Changes to a nanobody modeled against an archaeal UPF0033 domain-containing protein

The starting design was a 122-residue nanobody (VHH) that could not be placed reliably on its target, a UPF0033 domain-containing protein from Archaea. All structures and effects on binding described here were computed, and none was tested experimentally.

Target sequence: MAGVDAHPPATHRLDVLGFFCPVPVAKTKEALDDLEPGAVLEVLADDPETLHDMPMLIGRGPHKLVGVEEQRGEIRFLIEVIA

Starting design: EVQLVESGGGLVQPGGSLRLSCAASGFTFSDYAMGWFRQAPGQEREFVALIRAGGGRTDYEDSAKGRFTISRDNAKNTVYLQMNSLKPEDTGVYFCAARSPLWNPNAEADYWGQGTQVTVSS

Co-folded model of the target and the binder:
């Protein structure tokens, strides 16, 4: 199943385009702390350090990184919010 | 309470210029994407320009490219739209809009101003 059915649709979007580390990761942590379990957060970033730092942040906590896409210098992370 | 207050609209001849301002309060301005939309009578409100919180990245609808410039001054909590080479089809009510950094993807914006009239006519 390609495309739409591969991941749950985002319920929230966080735009950190134009920010550099540590801001994208810090804002993502703040957003995840504020969201209810069951939310799906799509994070839009363009700092290439996020490809390394975002999986590290998410892997240390309860939430699940369920998708990473990179296109034309933009990176989209999809994160499921878990209790 | 969030407030967005537009100003700078008016009547101008084709080829003229106007500078719109939108003063914002009630939220952390530097975290929000800010934008302008316009609505002509009997038409749906349409996107004009957006300036993101990070890095000053901007987006424009096709007819605005090269004529309009969106900018922001985070110290003054204000977003601007410089409109040059105005055409009669630019006529409409221009609305300031704010999009929170964490938003529902089905919405265009979280907050809207009341609008300022721009009329381009000889």
């Amino acid at each position: 199943m390609a495309g739409v059915d591969a991941h749950p649709p985002a319920t929230h979007r966080l735009d950190v385009l134009g920010f550099f580390c540590p801001v994208p990761v810090a804002k993502t942590k703040e957003a995840l702390d504020d969201l209810e379990p069951g939310a799906v957060l799509e994070v839009l970033a363009d700092d290439p350090e996020t490809l390394h730092d975002m999986p590290m942040l998410i892997g240390r906590g309860p939430h699940k990184l369920v998708g990473v896409e990179e296109q034309r210098g933009e990176i989209r992370f999809l994160i499921e919010v878990i209790a | 309470e969030v407030q967005l207050v537009e100003s700078g609209g008016g009547l101008v001849q084709p080829g003229g210029s106007l500078r719109l301002s939108c003063a914002a309060s009630g939220f952390t301005f530097s975290d929000y994407a800010m934008g302008w939309f316009r609505q002509a009578p009997g038409q749906e409100r349409e996107f004009v320009a957006l300036i993101r919180a990070g890095g000053g990245r901007t987006d424009y609808e096709d007819s605005a490219k090269g004529r309009f410039t969106i900018s922001r001054d985070n110290a003054k909590n204000t977003v601007y739209l410089q409109m040059n080479s105005l055409k009669p089809e630019d006529t409409g009510v221009y609305f300031c809009a704010a999009r929170s950094p964490l938003w529902n993807p089905n919405a265009e914006a979280d907050y809207w101003g009341q609008g300022t009239q721009v009329t381009v006519s000889s």

Residues were numbered sequentially along each chain, without an antibody numbering scheme. All changes were made to the binder, each time on the best design so far.

(1) R99A, S100G, P101L and A107F were made together in CDR3, where the original residues had no assignable contacts. The prediction for this mutant was that binding went down. It too lacked a defined position on the target, so contacts offered no explanation, and no single change could be blamed. The starting design was kept.

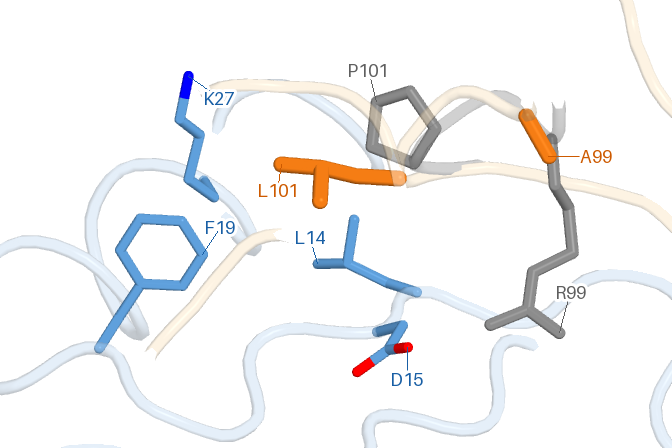
P101L and R99A are shown with target Leu14, Asp15, Phe19 and Lys27, with old side chains gray, new ones orange and target residues blue. Each close-up shows one of several predicted models, with close polar atoms joined by dashes; a bond that most other predictions lack is treated as absent in the text.

(2) A53W and R57S in CDR2 were combined with L102E and W103V in CDR3, again at positions without established partners. Under these changes, the predicted affinity moved downward. The placement remained uncertain, leaving the cause unresolved, and the changes were dropped.

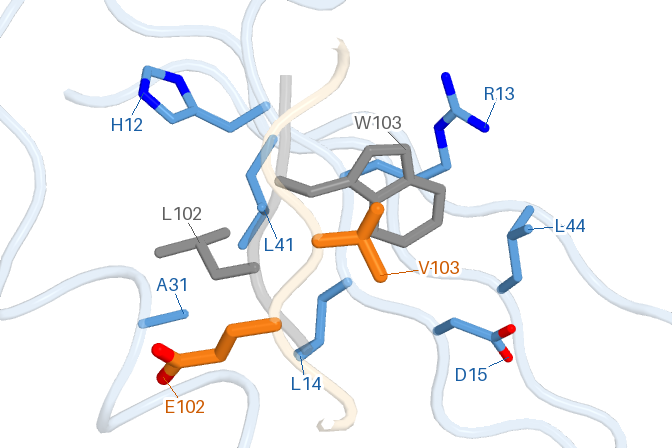
W103V and L102E are shown with target His12, Arg13, Leu14, Asp15 and Ala31.

(3) P101L alone replaced a CDR3 proline whose contacts were undefined. Judged against the starting design, the mutant's modeled hold on the target was firmer. The binder now adopted a defined pose, with the backbone of its Leu101 hydrogen-bonded to that of target Asp15. Proline lacks an amide hydrogen and restricts the main chain, so its removal plausibly allowed this pairing. P101L was carried forward; in the first mutant, the accompanying changes had apparently masked its benefit.

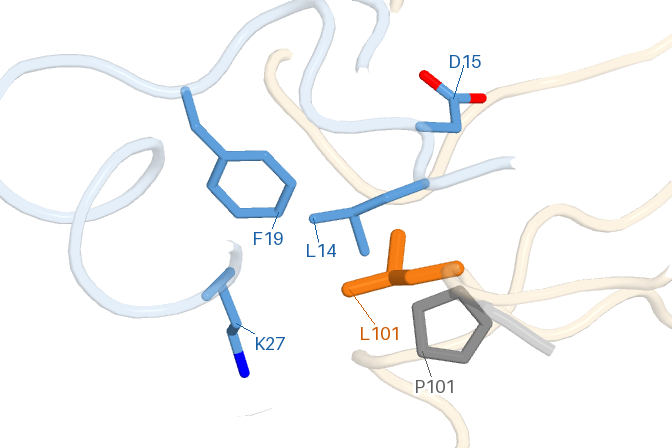
P101L is shown with target Leu14, Asp15, Phe19 and Lys27.

(4) L101W replaced the leucine whose backbone paired with target Asp15. The computed outcome for engagement of the target was a large loss. The binder no longer had a dependable pose, perhaps because the bulky indole could not fit while the backbones stayed close. Leu101 was retained.

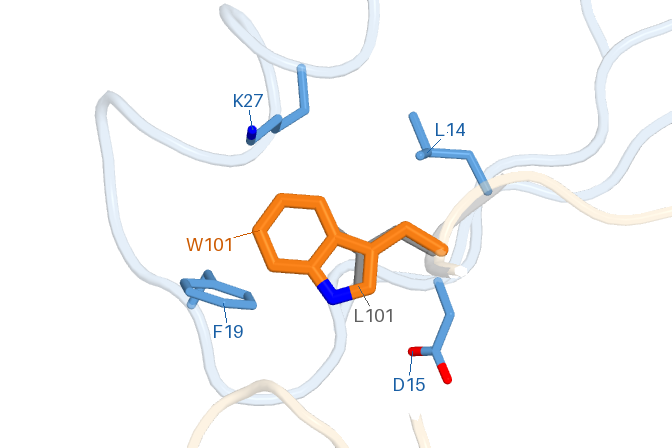
L101W is shown with target Leu14, Asp15, Phe19 and Lys27.

(5) R57K altered a CDR2 arginine that lay against target Leu17 and formed a salt bridge with target Asp46, both loop residues. The mutant was predicted to gain affinity. Binder Lys57 kept the same interactions, its aliphatic stem suiting the leucine and its positive tip the aspartate. The contacts therefore did not explain the preference for lysine. R57K was carried forward.

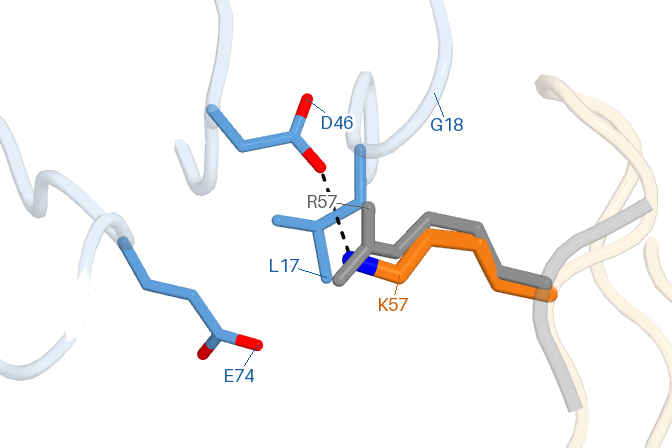
R57K is shown with target Leu17, Gly18, Asp46 and Glu74.

(6) G54Y placed an aromatic ring at a CDR2 glycine that grazed target Leu17, Gly18 and Phe19. Applied to this binder, it was predicted to be strongly detrimental to binding. No reliable complex emerged. The site may have lacked room for a large side chain, or the turn may have needed glycine's backbone freedom. Gly54 stayed.

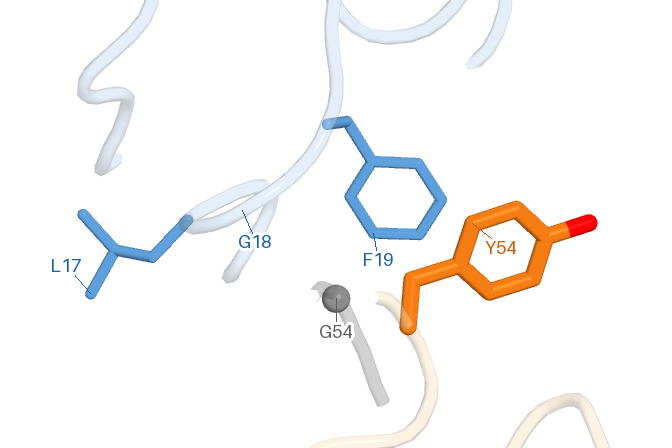
G54Y is shown with target Leu17, Gly18 and Phe19.

(7) P105N replaced a CDR3 proline resting on target Thr11, His12 and Arg13, where a loop entered a strand. The prediction was that binding went down. Binder Asn105 hydrogen-bonded to the backbone of target Ala10, and both paired its backbone with target Thr11 and lay against it, but no longer packed against His12 or Arg13. The added hydrogen bonds apparently did not repay the lost packing, and the change was set aside.

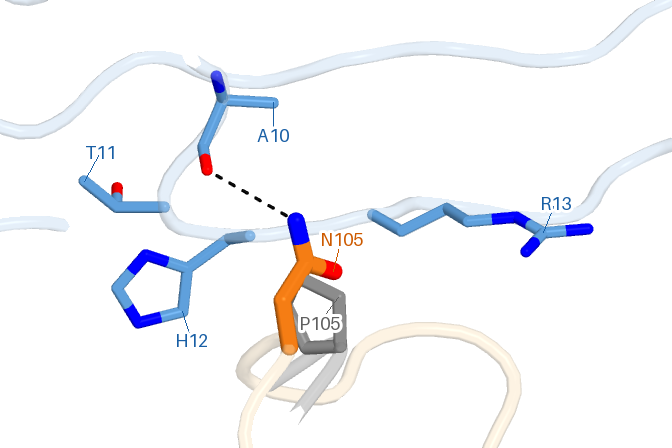
P105N is shown with target Ala10, Thr11, His12 and Arg13.

(8) L102Y enlarged a CDR3 leucine that contacted Leu14 on a target strand and Ala31 on a target helix. Under this change, the computed affinity moved downward. Binder Tyr102 still met target Ala31 and reached His12 and Leu41, but gave up Leu14. This nonpolar patch probably suited a compact aliphatic group better than a longer ring with a polar tip. Leu102 was kept.

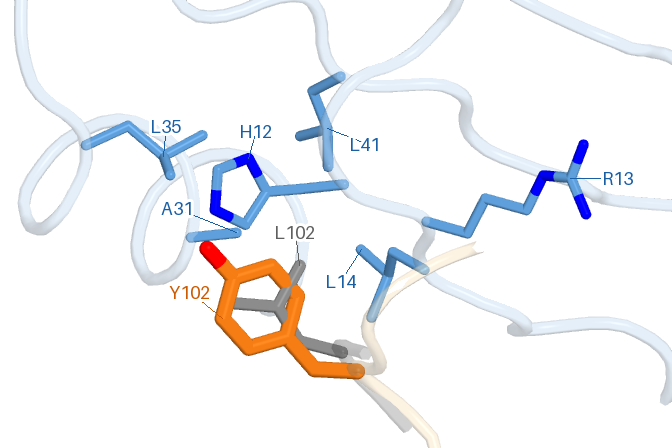
L102Y is shown with target His12, Leu14, Ala31 and Leu41.

(9) D31T, G55S, K57R and A107G spanned all three CDRs. Binder Asp31 and Gly55 had brushed target Lys27 and Gly18, respectively; binder Lys57 had engaged target Leu17 and Asp46; and binder Ala107 had no persistent partner. Judged against the best design so far, the mutant's predicted hold was much looser. Its position on the target became uncertain. Arginine at position 57 had previously been compatible with a defined pose, suggesting that the other changes contributed. None was kept.

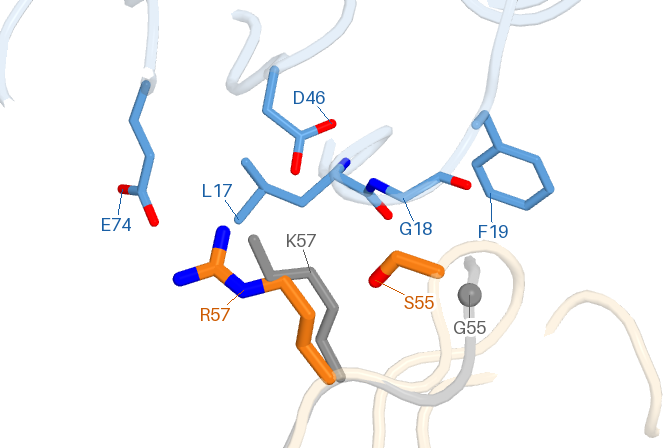
K57R and G55S are shown with target Leu17, Gly18, Phe19 and Asp46, with the mutant superimposed on the earlier design's pose.

(10) A53L, W103R, N104P and P105N were introduced together. Binder Ala53 had contacted target Phe19, while binder Trp103 had lain across target Arg13 and Asp15 and paired backbones with Arg13. Binder Asn104 had skimmed target Thr11, and binder Pro105 had covered target Thr11 through Arg13. The modeled outcome for engagement was an improvement. Binder Leu53 stayed on target Phe19, and binder Pro104 settled against target His12. Binder Asn105 made the contacts seen in mutant 7 and also met target His12. Binder Arg103 preserved the backbone bond but brought its positive charge near target Arg13, and binder Arg99 lost a salt bridge to target Asp15. Better packing may have outweighed these electrostatic costs, although no change could be credited individually. All four were carried forward, including P105N, which had been unfavorable alone.

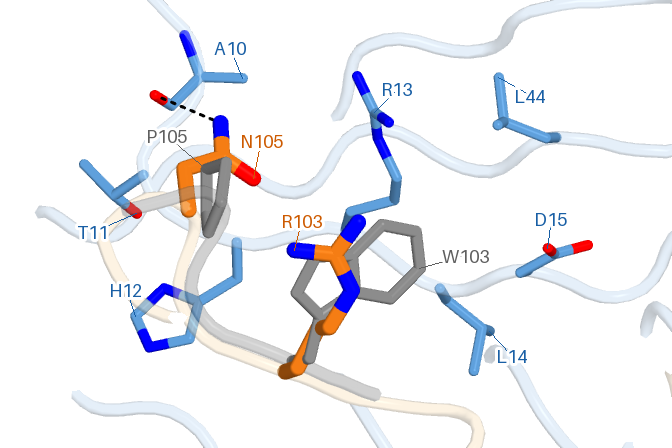
P105N and W103R are shown with target Ala10 through Asp15 and Leu44.

(11) L50Y and P104A altered a CDR2 leucine without lasting target contact and the proline resting on target His12. The mutant was predicted to lose affinity sharply. Binder Tyr50 only just reached target Asp15, and binder Ala104 made glancing contact with target Thr11 and His12. Loss of the proline's packing and rigidity was a plausible cause, but disruption by the tyrosine could not be excluded. Both changes were dropped.

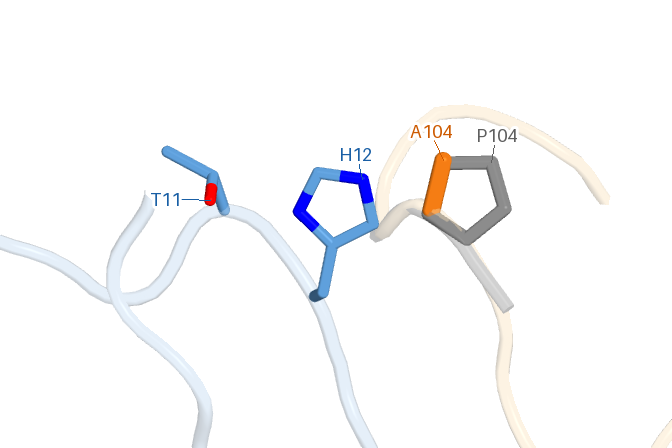
P104A is shown with target Thr11 and His12.

(12) N105P restored the original proline in place of the asparagine that hydrogen-bonded to target Ala10 and Thr11 and lay against Thr11 and His12. Applied to this binder, it was predicted to be highly detrimental. Binder Pro105 contacted target Ala10 through His12 without those hydrogen bonds, and binder Pro104 lost its packing against His12, although binder Arg103 no longer held its charge close to target Arg13. Given mutant 7, the preference at position 105 appeared to depend on its neighbors; consecutive prolines may have overconstrained the loop. The change was rejected.

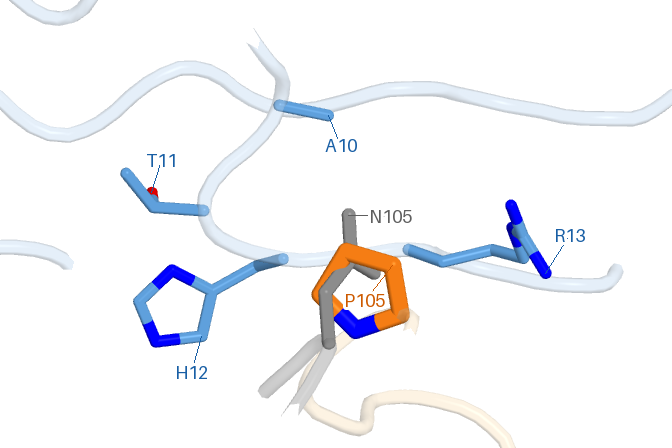
N105P is shown with target Ala10, Thr11, His12 and Arg13.

(13) P104Y exchanged only the proline that sat against target His12. The prediction was that binding went down steeply. The mutant could not be positioned with confidence, suggesting that this loop needed proline's constraint or could not accommodate tyrosine's bulk. Pro104 was retained.

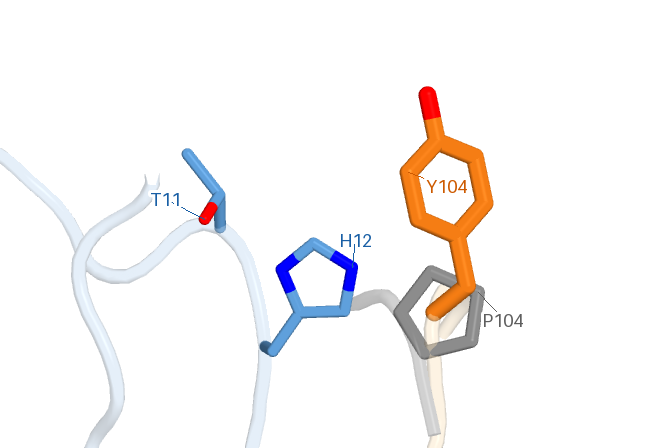
P104Y is shown with target Thr11 and His12.

(14) N105I and A107S replaced the asparagine engaging target Ala10 through His12 and an alanine with no stable contact. Under these changes, the predicted affinity moved upward. Binder Ile105 lost the hydrogen bond to target Ala10, but kept the backbone bond to Thr11 and packed along Ala10 through Arg13. The close approach of like charges between binder Arg103 and target Arg13 also disappeared. Isoleucine plausibly combined broad packing with the amide hydrogen that proline lacked. Binder Ser107 made no regular contact, though an indirect contribution remained possible. Both changes were carried forward.

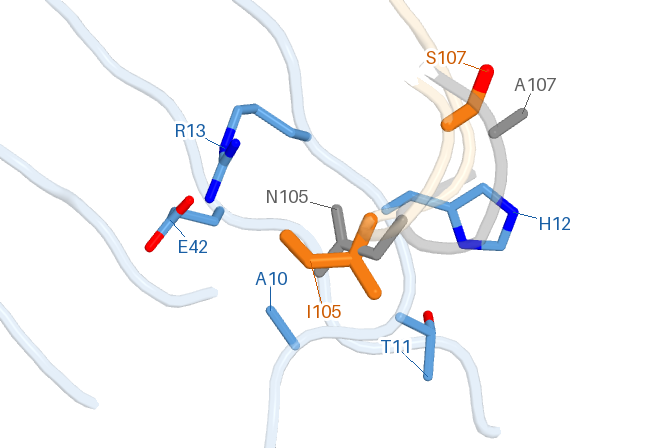
N105I and A107S are shown with target Ala10 through Arg13 and Glu42.

(15) G54L, L101W, L102D and R103L were combined. Binder Gly54 had skirted target Leu17 through Phe19, and binder Leu102 had contacted target Leu14 and Ala31. Binder Leu101, by then resting on target Phe19 and Lys27, had paired backbones with target Asp15, as binder Arg103 had with target Arg13. Judged against the best design so far, the modeled hold was far looser. No trustworthy pose remained. L101W had been damaging alone, and bulk at position 54 or a charge on the nonpolar patch may have added to the harm. The set was discarded.

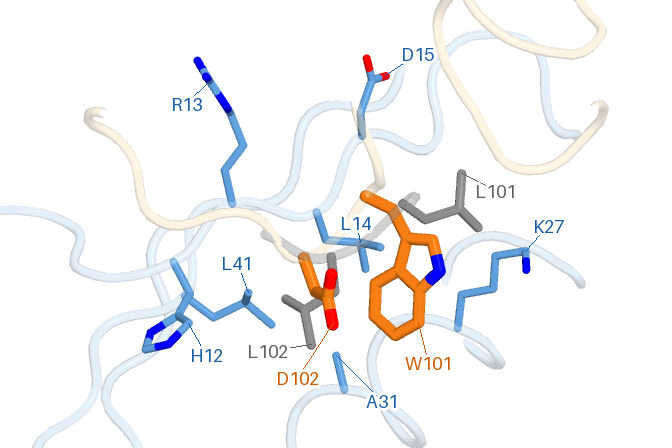
L101W and L102D are shown with target Leu14, Asp15, Lys27 and Ala31.

(16) R52L replaced a CDR2 arginine that lay against target Asp15 and Leu17 and formed a salt bridge with Asp15. The predicted outcome for engagement was a large loss. Binder Leu52 retained only the contact with target Leu17. Elsewhere, binder Leu101 came off target Phe19, and the charge of binder Arg103 again approached target Arg13. The salt bridge had probably both attracted the target and helped to seat CDR3. Arg52 was kept.

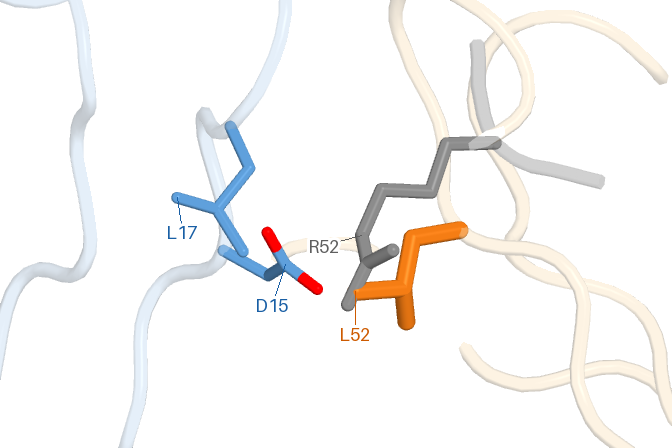
R52L is shown with target Asp15 and Leu17.

The best design overall was mutant 14, which differed from the start by A53L, R57K, P101L, W103R, N104P, P105I and A107S. It had a confidently modeled interface and was predicted to bind far better than the starting design.

Final design: EVQLVESGGGLVQPGGSLRLSCAASGFTFSDYAMGWFRQAPGQEREFVALIRLGGGKTDYEDSAKGRFTISRDNAKNTVYLQMNSLKPEDTGVYFCAARSLLRPINSEADYWGQGTQVTVSS

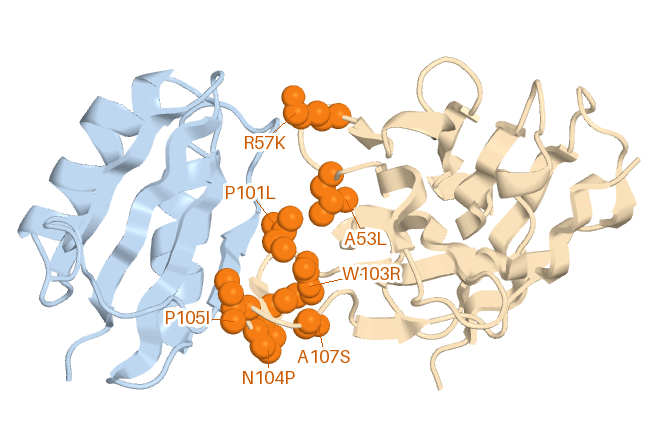
The final complex is shown with the target pale blue, the binder pale orange and side chains that differ from the start as orange spheres.

The predictions favored a CDR3 running along the target's strand and the loop before it, with binder residues 101, 103 and 105 making backbone hydrogen bonds to target Asp15, Arg13 and Thr11, respectively. Aliphatic binder side chains supported this pairing: Leu101 on target Phe19 and Lys27, Leu102 on target Leu14 and Ala31, a rigid Pro104 on target His12, and Ile105 along target Ala10 through Arg13. In CDR2, they favored positive charges facing the target's aspartates, Arg52 for Asp15 and Lys57 for Asp46, with a nonpolar residue 53 against target Phe19. They argued against aromatic replacements at binder positions 54, 101, 102 and 104, consecutive prolines at 104 and 105, and removal of the charge at 52.